# Nanobody design against a small secreted protein from leotiomyceta

Target sequence: MKCSIFLSTVLAGAALAANSKLNQYANINDCNNDKNIISHASPVVGSCHQIDAKTGAVYLVTGSGAAGEVYSAYANGGCSGKVTEAPVPEGKCVTLPAGTVSMYFGAVA

Starting nanobody, numbered sequentially: QVQLVESGGSLVQPGGSLRLSCAASGRTDGILAVGWFRQAPGKEREFVAAIILKYDSTNYADSAKGRFTLSRDNTKNTVYLQMNSLKPDDTAVYYCAALALVEEGGNSREKRYWGQGTQVTVSS

Backbone model:
Amino acid sequence: MKCSIFLSTVLAGAALAANSKLNQYANINDCNNDKNIISHASPVVGSCHQIDAKTGAVYLVTGSGAAGEVYSAYANGGCSGKVTEAPVPEGKCVTLPAGTVSMYFGAVA
Amino acid sequence: QVQLVESGGSLVQPGGSLRLSCAASGRTDGILAVGWFRQAPGKEREFVAAIILKYDSTNYADSAKGRFTLSRDNTKNTVYLQMNSLKPDDTAVYYCAALALVEEGGNSREKRYWGQGTQVTVSS
Repeated sequence: MKCSIFLSTVLAGAALAANSKLNQYANINDCNNDKNIISHASPVVGSCHQIDAKTGAVYLVTGSGAAGEVYSAYANGGCSGKVTEAPVPEGKCVTLPAGTVSMYFGAVA
Repeated sequence: QVQLVESGGSLVQPGGSLRLSCAASGRTDGILAVGWFRQAPGKEREFVAAIILKYDSTNYADSAKGRFTLSRDNTKNTVYLQMNSLKPDDTAVYYCAALALVEEGGNSREKRYWGQGTQVTVSS
């Protein structure tokens, strides 16, 4: 059973990434009451995350490290096309503009 | 499109204070956030502090918390880093950085801009 050594090497590389929290809800009321969550995820800084088609509101929390993280919402997949909201605030429920398809989890640098 | 100019770096004694300035010019209306980074000789550049301009949300590296304070003057497109209780370990070139949105043919792109740096030296 030698898999642990290989996993440790991969996890050591991933330990440099800071993780955010993204909670998705159908609407602002569900978000504010923390009910009927569609999904929750911990995207890494520098990644693009798909927004579920039923999502109308999100709750974002900065990942560990707090490295000047800035979250932006996009109209096309892969964090392309037109920005629908930037920056998206954290620490409170936010209604996403209609047509938002993806979110980029960026930072100042 | 955006130019950043740092100023205020100096030689100070341990325990002293400095205020760094980052003045932005050019097409500043798309700037989302401004951050300070530093690089000491032989080390990698590290995050110090950042402010999200729309909400005035600030965050700090652990090494800066309680000693450094970000602020800004909206009328001058300038972000300040007040550094108190300076230690020799704070010696570095301090860089200002900005993250901006740029619109290109109906697509939005994030662009990053860096200043030239300002030297801070904390020495007896």

Nothing here is measured in a lab: every structure and outcome is a computed prediction.

## Mutant 1: L32Y + N107P

The binder's Leu32 (CDR1) rests against target Val70 and Ala86, and its Asn107 (CDR3) against target Gly81. Is this mutant better, worse or tied?

Result: Predicted to be far worse than the start. No reliable binding arrangement emerges. Tyrosine may crowd its site, or proline may distort the loop.

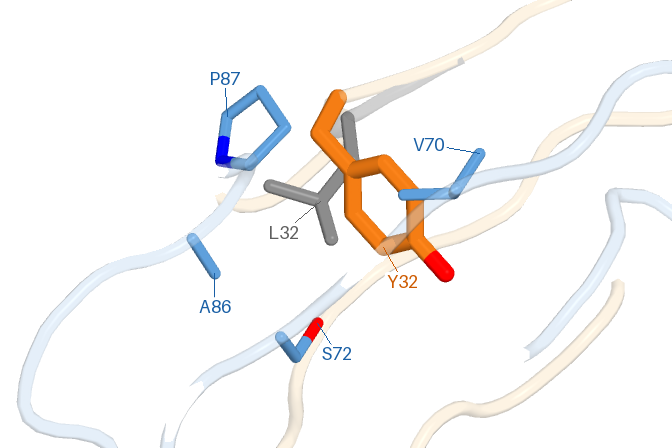
L32Y on the earlier design's pose near Val70, Ala86 and Pro87, with the old side chain gray, the new one orange and target residues blue. These views use one predicted model apiece and draw its polar contacts as dashes; the text goes by what most predictions agree on, which may be fewer bonds.

## Mutant 2: G35L + S108Y

Gly35 (CDR1) grazes target Val108. The binder's Ser108 (CDR3) hydrogen-bonds to the backbone of target Gly81 and Val83. Does enlarging both help or hurt?

Result: It hurts predicted binding badly. The model cannot place the binder confidently, and either mutation could be responsible.

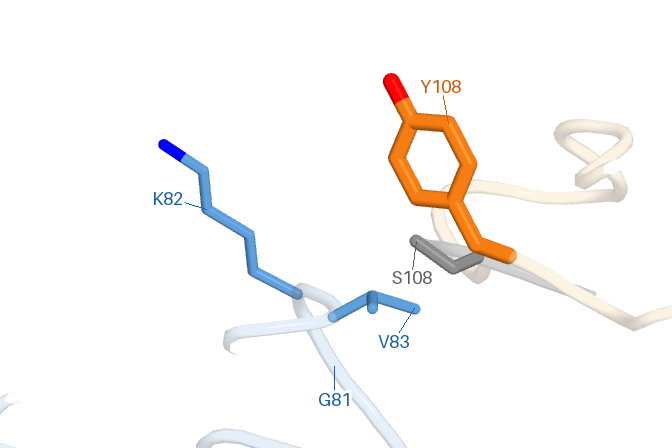
S108Y beside target Gly81, Lys82 and Val83.

## Mutant 3: A50L + R112I

Ala50 (CDR2) brushes target Gly68 and Val108. Arg112 (CDR3) hydrogen-bonds to the backbone of target Ala107 and Val108. What would you anticipate?

Result: A predicted decline. The binder shifts, Ile112 only skims target Ala109, and Leu32 and Ile52 leave target Val70. Isoleucine's side chain cannot hydrogen-bond, though leucine's bulk may also contribute.

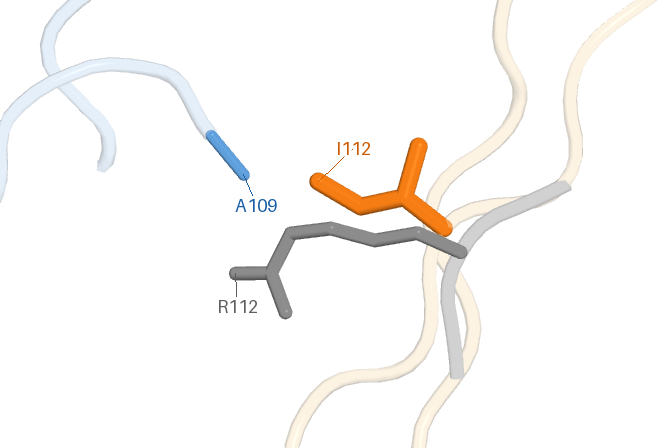
R112I near target Ala109, with the old binder laid onto the new pose.

## Mutant 4: G35D + L99T

Gly35 sits near target Val108, and Leu99 (CDR3) leans on target Val70. Would these polar replacements hurt?

Result: Yes, predicted binding falls sharply, leaving no trustworthy pose. Burying a charge beside valine and shrinking a hydrophobic contact are both plausible costs.

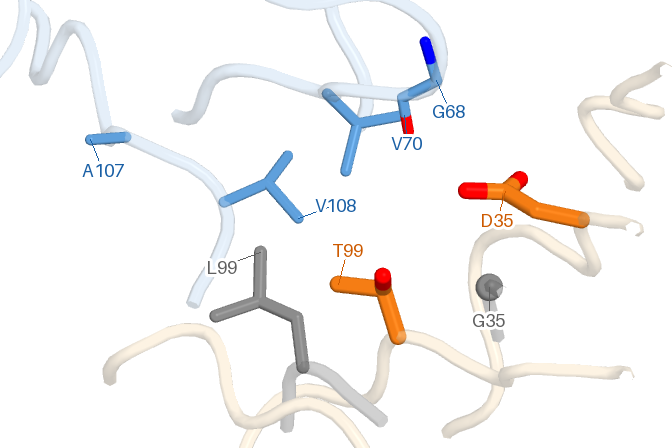
L99T and G35D near target Gly68, Val70, Ala107 and Val108.

## Mutant 5: S108Y + R109H

Ser108 holds the target's Gly81–Val83 stretch, while Arg109 (CDR3) has no lasting target contact. Is binding compromised?

Result: No, predicted binding is about the same, so the start stays. Tyr108 loses the hydrogen bonds but still packs against target Val83, and His109 makes no stable contact. This tolerance points to G35L as the likelier problem in mutant 2.

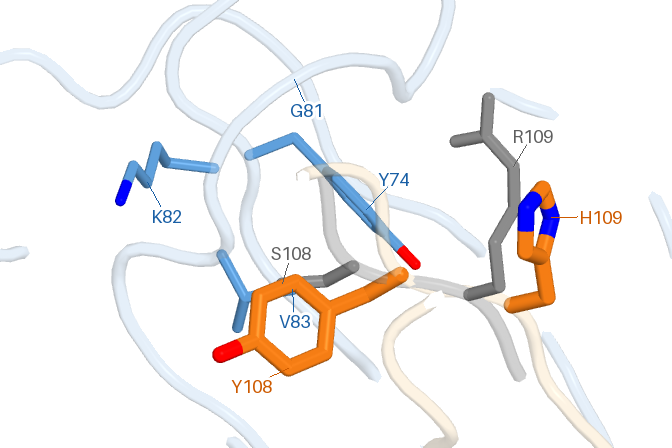
S108Y and R109H near target Tyr74, Gly81, Lys82 and Val83.

## Mutant 6: L99F

Leu99, against target Val70, becomes aromatic. Better, worse or a tie?

Result: Far worse in the prediction, with no dependable pose. Hydrophobicity alone seems insufficient here, and the rigid ring probably does not fit.

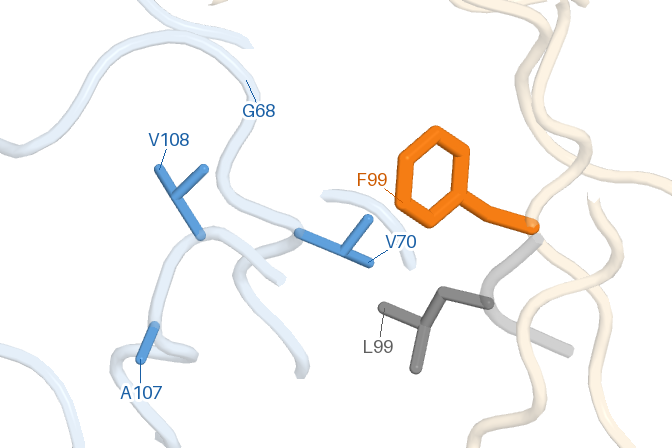
L99F among target Gly68, Val70, Ala107 and Val108.

## Mutant 7: I52G

Ile52 (CDR2) touches target Val70 and Pro87. Does removing its side chain help or hurt?

Result: It is predicted to hurt. Gly52 hardly reaches target Pro87, and the binder's Tyr55 also leaves that proline while gaining a hydrogen bond to target Glu85. The isoleucine probably fills a hydrophobic gap.

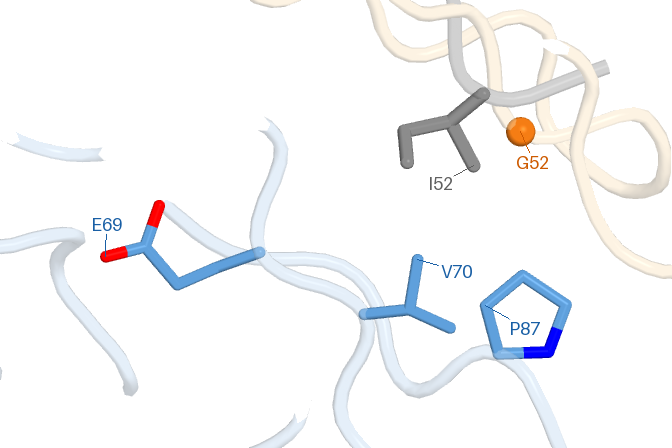
I52G near target Glu69, Val70 and Pro87.

## Mutant 8: L99I

Leu99, on target Val70, keeps its size but branches closer to the backbone. What outcome would you expect?

Result: A computed decline. Ile99 meets target Ala107 and Val108 instead, Ile52 loses target Val70, and Ser108 loses its hydrogen bond to target Val83. Side-chain shape seems to matter here.

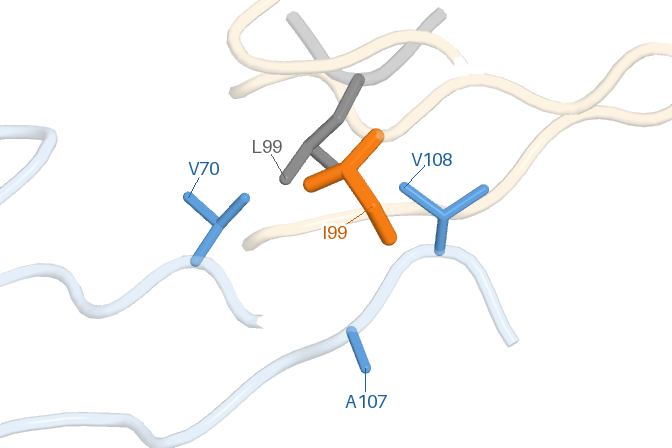
L99I beside target Val70, Ala107 and Val108.

## Mutant 9: N59I + E110D

Asn59 (CDR2) hydrogen-bonds to target Gly68's backbone. Glu110 (CDR3) hydrogen-bonds to target Ser72 and lies against Tyr104. Would this pair weaken binding?

Result: Yes, severely in the model, which finds no convincing pose. Isoleucine lacks asparagine's amide and aspartate has less reach than glutamate, so either hydrogen bond may fail.

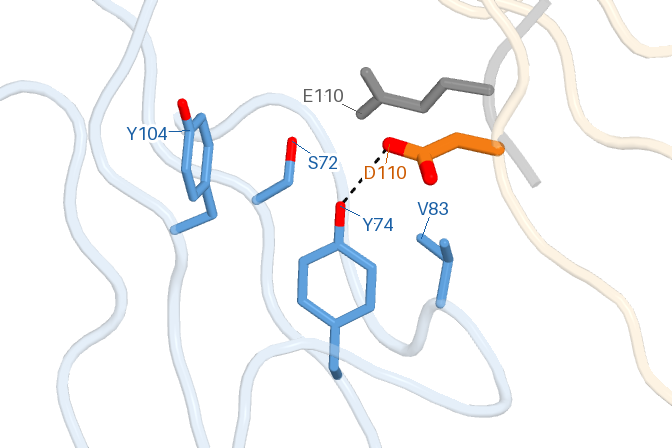
E110D near target Ser72, Tyr74, Val83 and Tyr104.

## Mutant 10: R112N

Arg112 packs against target Val108 and hydrogen-bonds to the backbone there and at Ala107. Does a shorter, neutral residue compromise binding?

Result: It doesn't; predicted binding strengthens, making this the best design so far. Asn112 hydrogen-bonds to the backbone of target Ala107 and Ala109 and packs against Val108 and Ala109. The binder's Ser108 trades its hydrogen bond to target Val83 for one to Tyr74. A compact amide may suit the target's tail better than a long, flexible arginine.

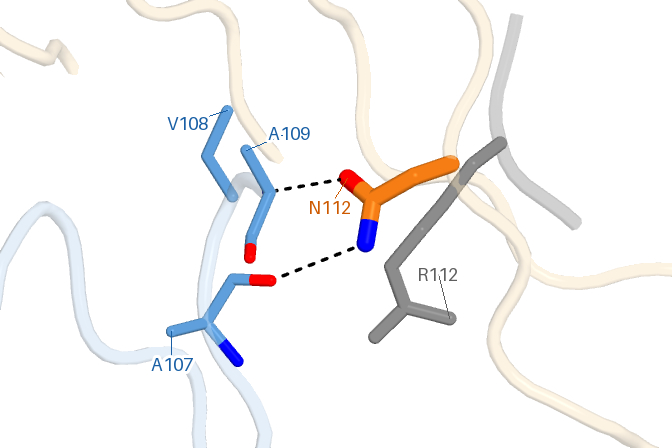
R112N beside target Ala107, Val108 and Ala109.

## Mutant 11: L32V + E110F

With R112N carried forward, Leu32 touches target Val70 and Ala86, and Glu110 hydrogen-bonds to target Ser72. Is this mutant better, worse or tied?

Result: Predicted to be far worse than the best design so far. Val32 touches target Pro87 instead. Phe110 spreads over target Val70, Ser72, Tyr104 and Gly106 without the hydrogen bond, and Asn112 loses its bond to target Ala107. The extra packing apparently cannot offset these losses, though neither mutation is isolated.

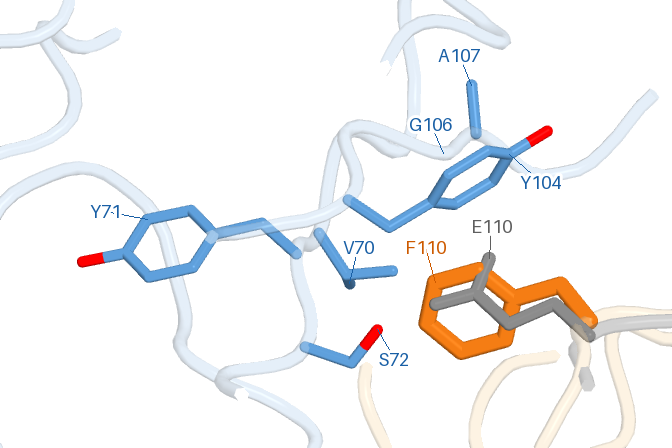
E110F near target Val70, Ser72, Tyr104 and Gly106.

## Mutant 12: L32Y + A50L

Leu32 sits on target Val70 and Ala86, while Ala50 just reaches target Gly68. Does added bulk help or hurt?

Result: It hurts greatly in the prediction, and no credible pose remains. Both mutations appeared in earlier setbacks, but always with a partner, so crowding at either site is possible.

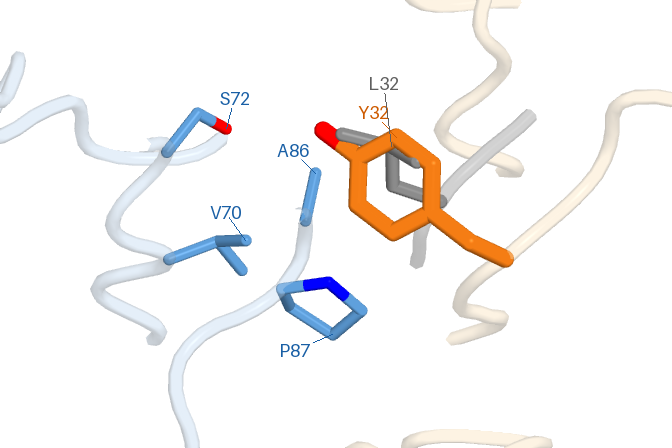
L32Y near target Val70, Ser72, Ala86 and Pro87.

## Mutant 13: S108I

Ser108 now hydrogen-bonds through its backbone to target Tyr74 and Gly81. What would you anticipate from isoleucine?

Result: Essentially no predicted change, and serine stays. Ile108 keeps the bond to target Tyr74, loses the one to Gly81 and packs against Val83. Backbone bonding needs no particular side chain, which may explain the tolerance.

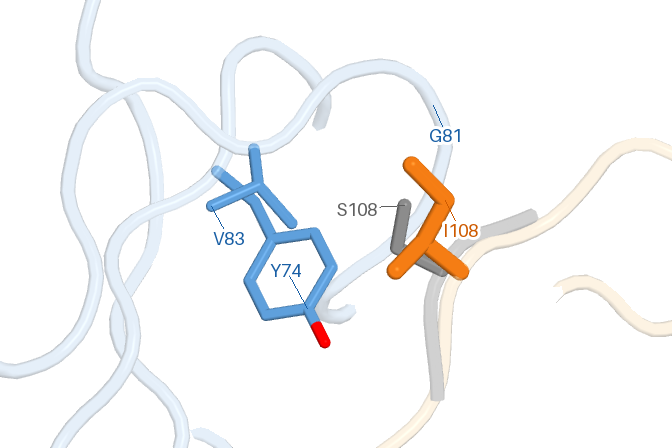
S108I beside target Tyr74, Gly81 and Val83.

## Mutant 14: A50I

Ala50 makes only glancing contact with target Gly68. Would isoleucine hurt?

Result: Yes, it is predicted to hurt, although Ile50 packs against target Gly68 and Val108. The contacts do not explain the decline, but both A50L mutants also fell, suggesting limited room.

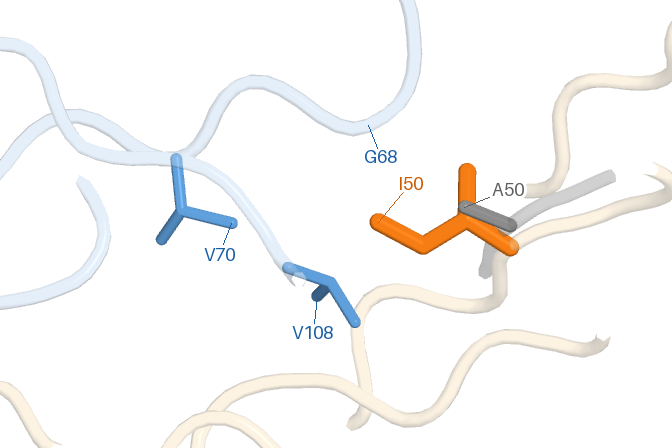
A50I near target Gly68, Val70 and Val108.

## Mutant 15: S57K + E110H

Ser57 (CDR2) has no consistent target contact. Glu110 hydrogen-bonds to target Ser72 beside Tyr104. Is binding compromised?

Result: No, predicted binding improves, and both mutations join R112N in the best design so far. Lys57 forms a salt bridge with target Glu90, while His110 hydrogen-bonds to target Ser72 and packs against it and Tyr104. Ile52 gains target Val70 as Leu32 and Leu99 leave it. The charge pair and the polar ring could each contribute.

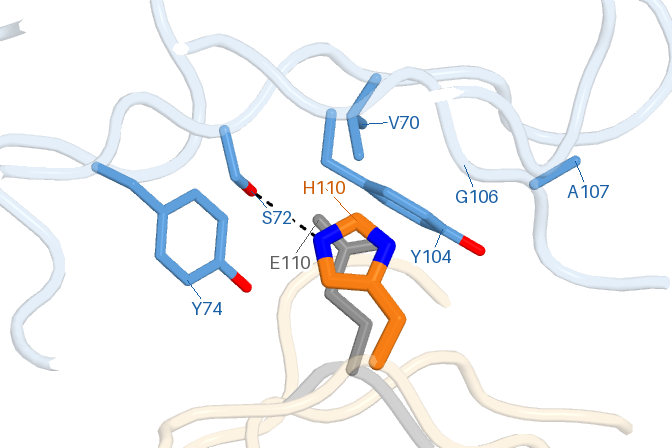
E110H near target Ser72, Tyr74 and Tyr104.

## Mutant 16: A33H

Ala33 (CDR1) lightly touches target Gly68 and Val108. Is histidine better, worse or a tie?

Result: Predicted to be far worse. His33 packs against both and hydrogen-bonds to target Gly68's backbone, but Phe37, Ile52 and Leu99 lose contacts with target Ala109, Gly68 and Val108, respectively. The ring may wedge its neighbors away.

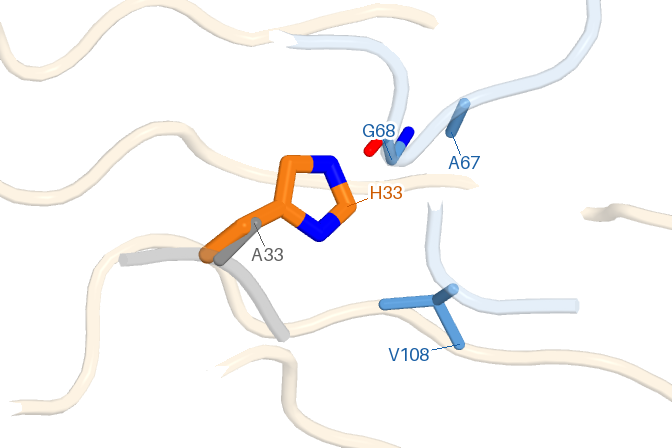
A33H beside target Ala67, Gly68 and Val108.

## What this target wants from a binder

The overall best is mutant 15, carrying S57K + E110H + R112N. Its interface is confidently modelled, and its predicted binding is far better than the start's.

Final sequence: QVQLVESGGSLVQPGGSLRLSCAASGRTDGILAVGWFRQAPGKEREFVAAIILKYDKTNYADSAKGRFTLSRDNTKNTVYLQMNSLKPDDTAVYYCAALALVEEGGNSRHKNYWGQGTQVTVSS

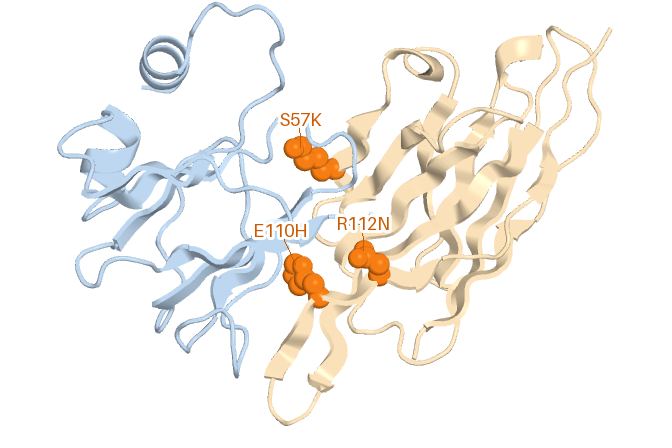
The final complex, with the target pale blue, the binder pale orange and side chains that differ from the start as orange spheres.

The predictions favor well-fitted hydrophobic side chains: Ile52 against target Val70 and Pro87, Leu99 against target Ala107 and Val108, and probably Leu32 against target Ala86. Framework Phe37 and Trp114 cover the target's tail, though neither was varied.

Around these, they favor polar partners: asparagine at 112 for the tail's backbone, and a residue at 110 that can hydrogen-bond to target Ser72, such as histidine. Lys54 and Lys57 pair with target Glu85 and Glu90, although Lys57 and His110 were only tested together. Binder position 108 tolerates larger side chains.

The predictions argue against enlarging Ala33, Ala50 or probably Gly35, removing the side chain of Ile52, or reshaping Leu99. New contacts at a mutated residue do not by themselves mean better predicted binding.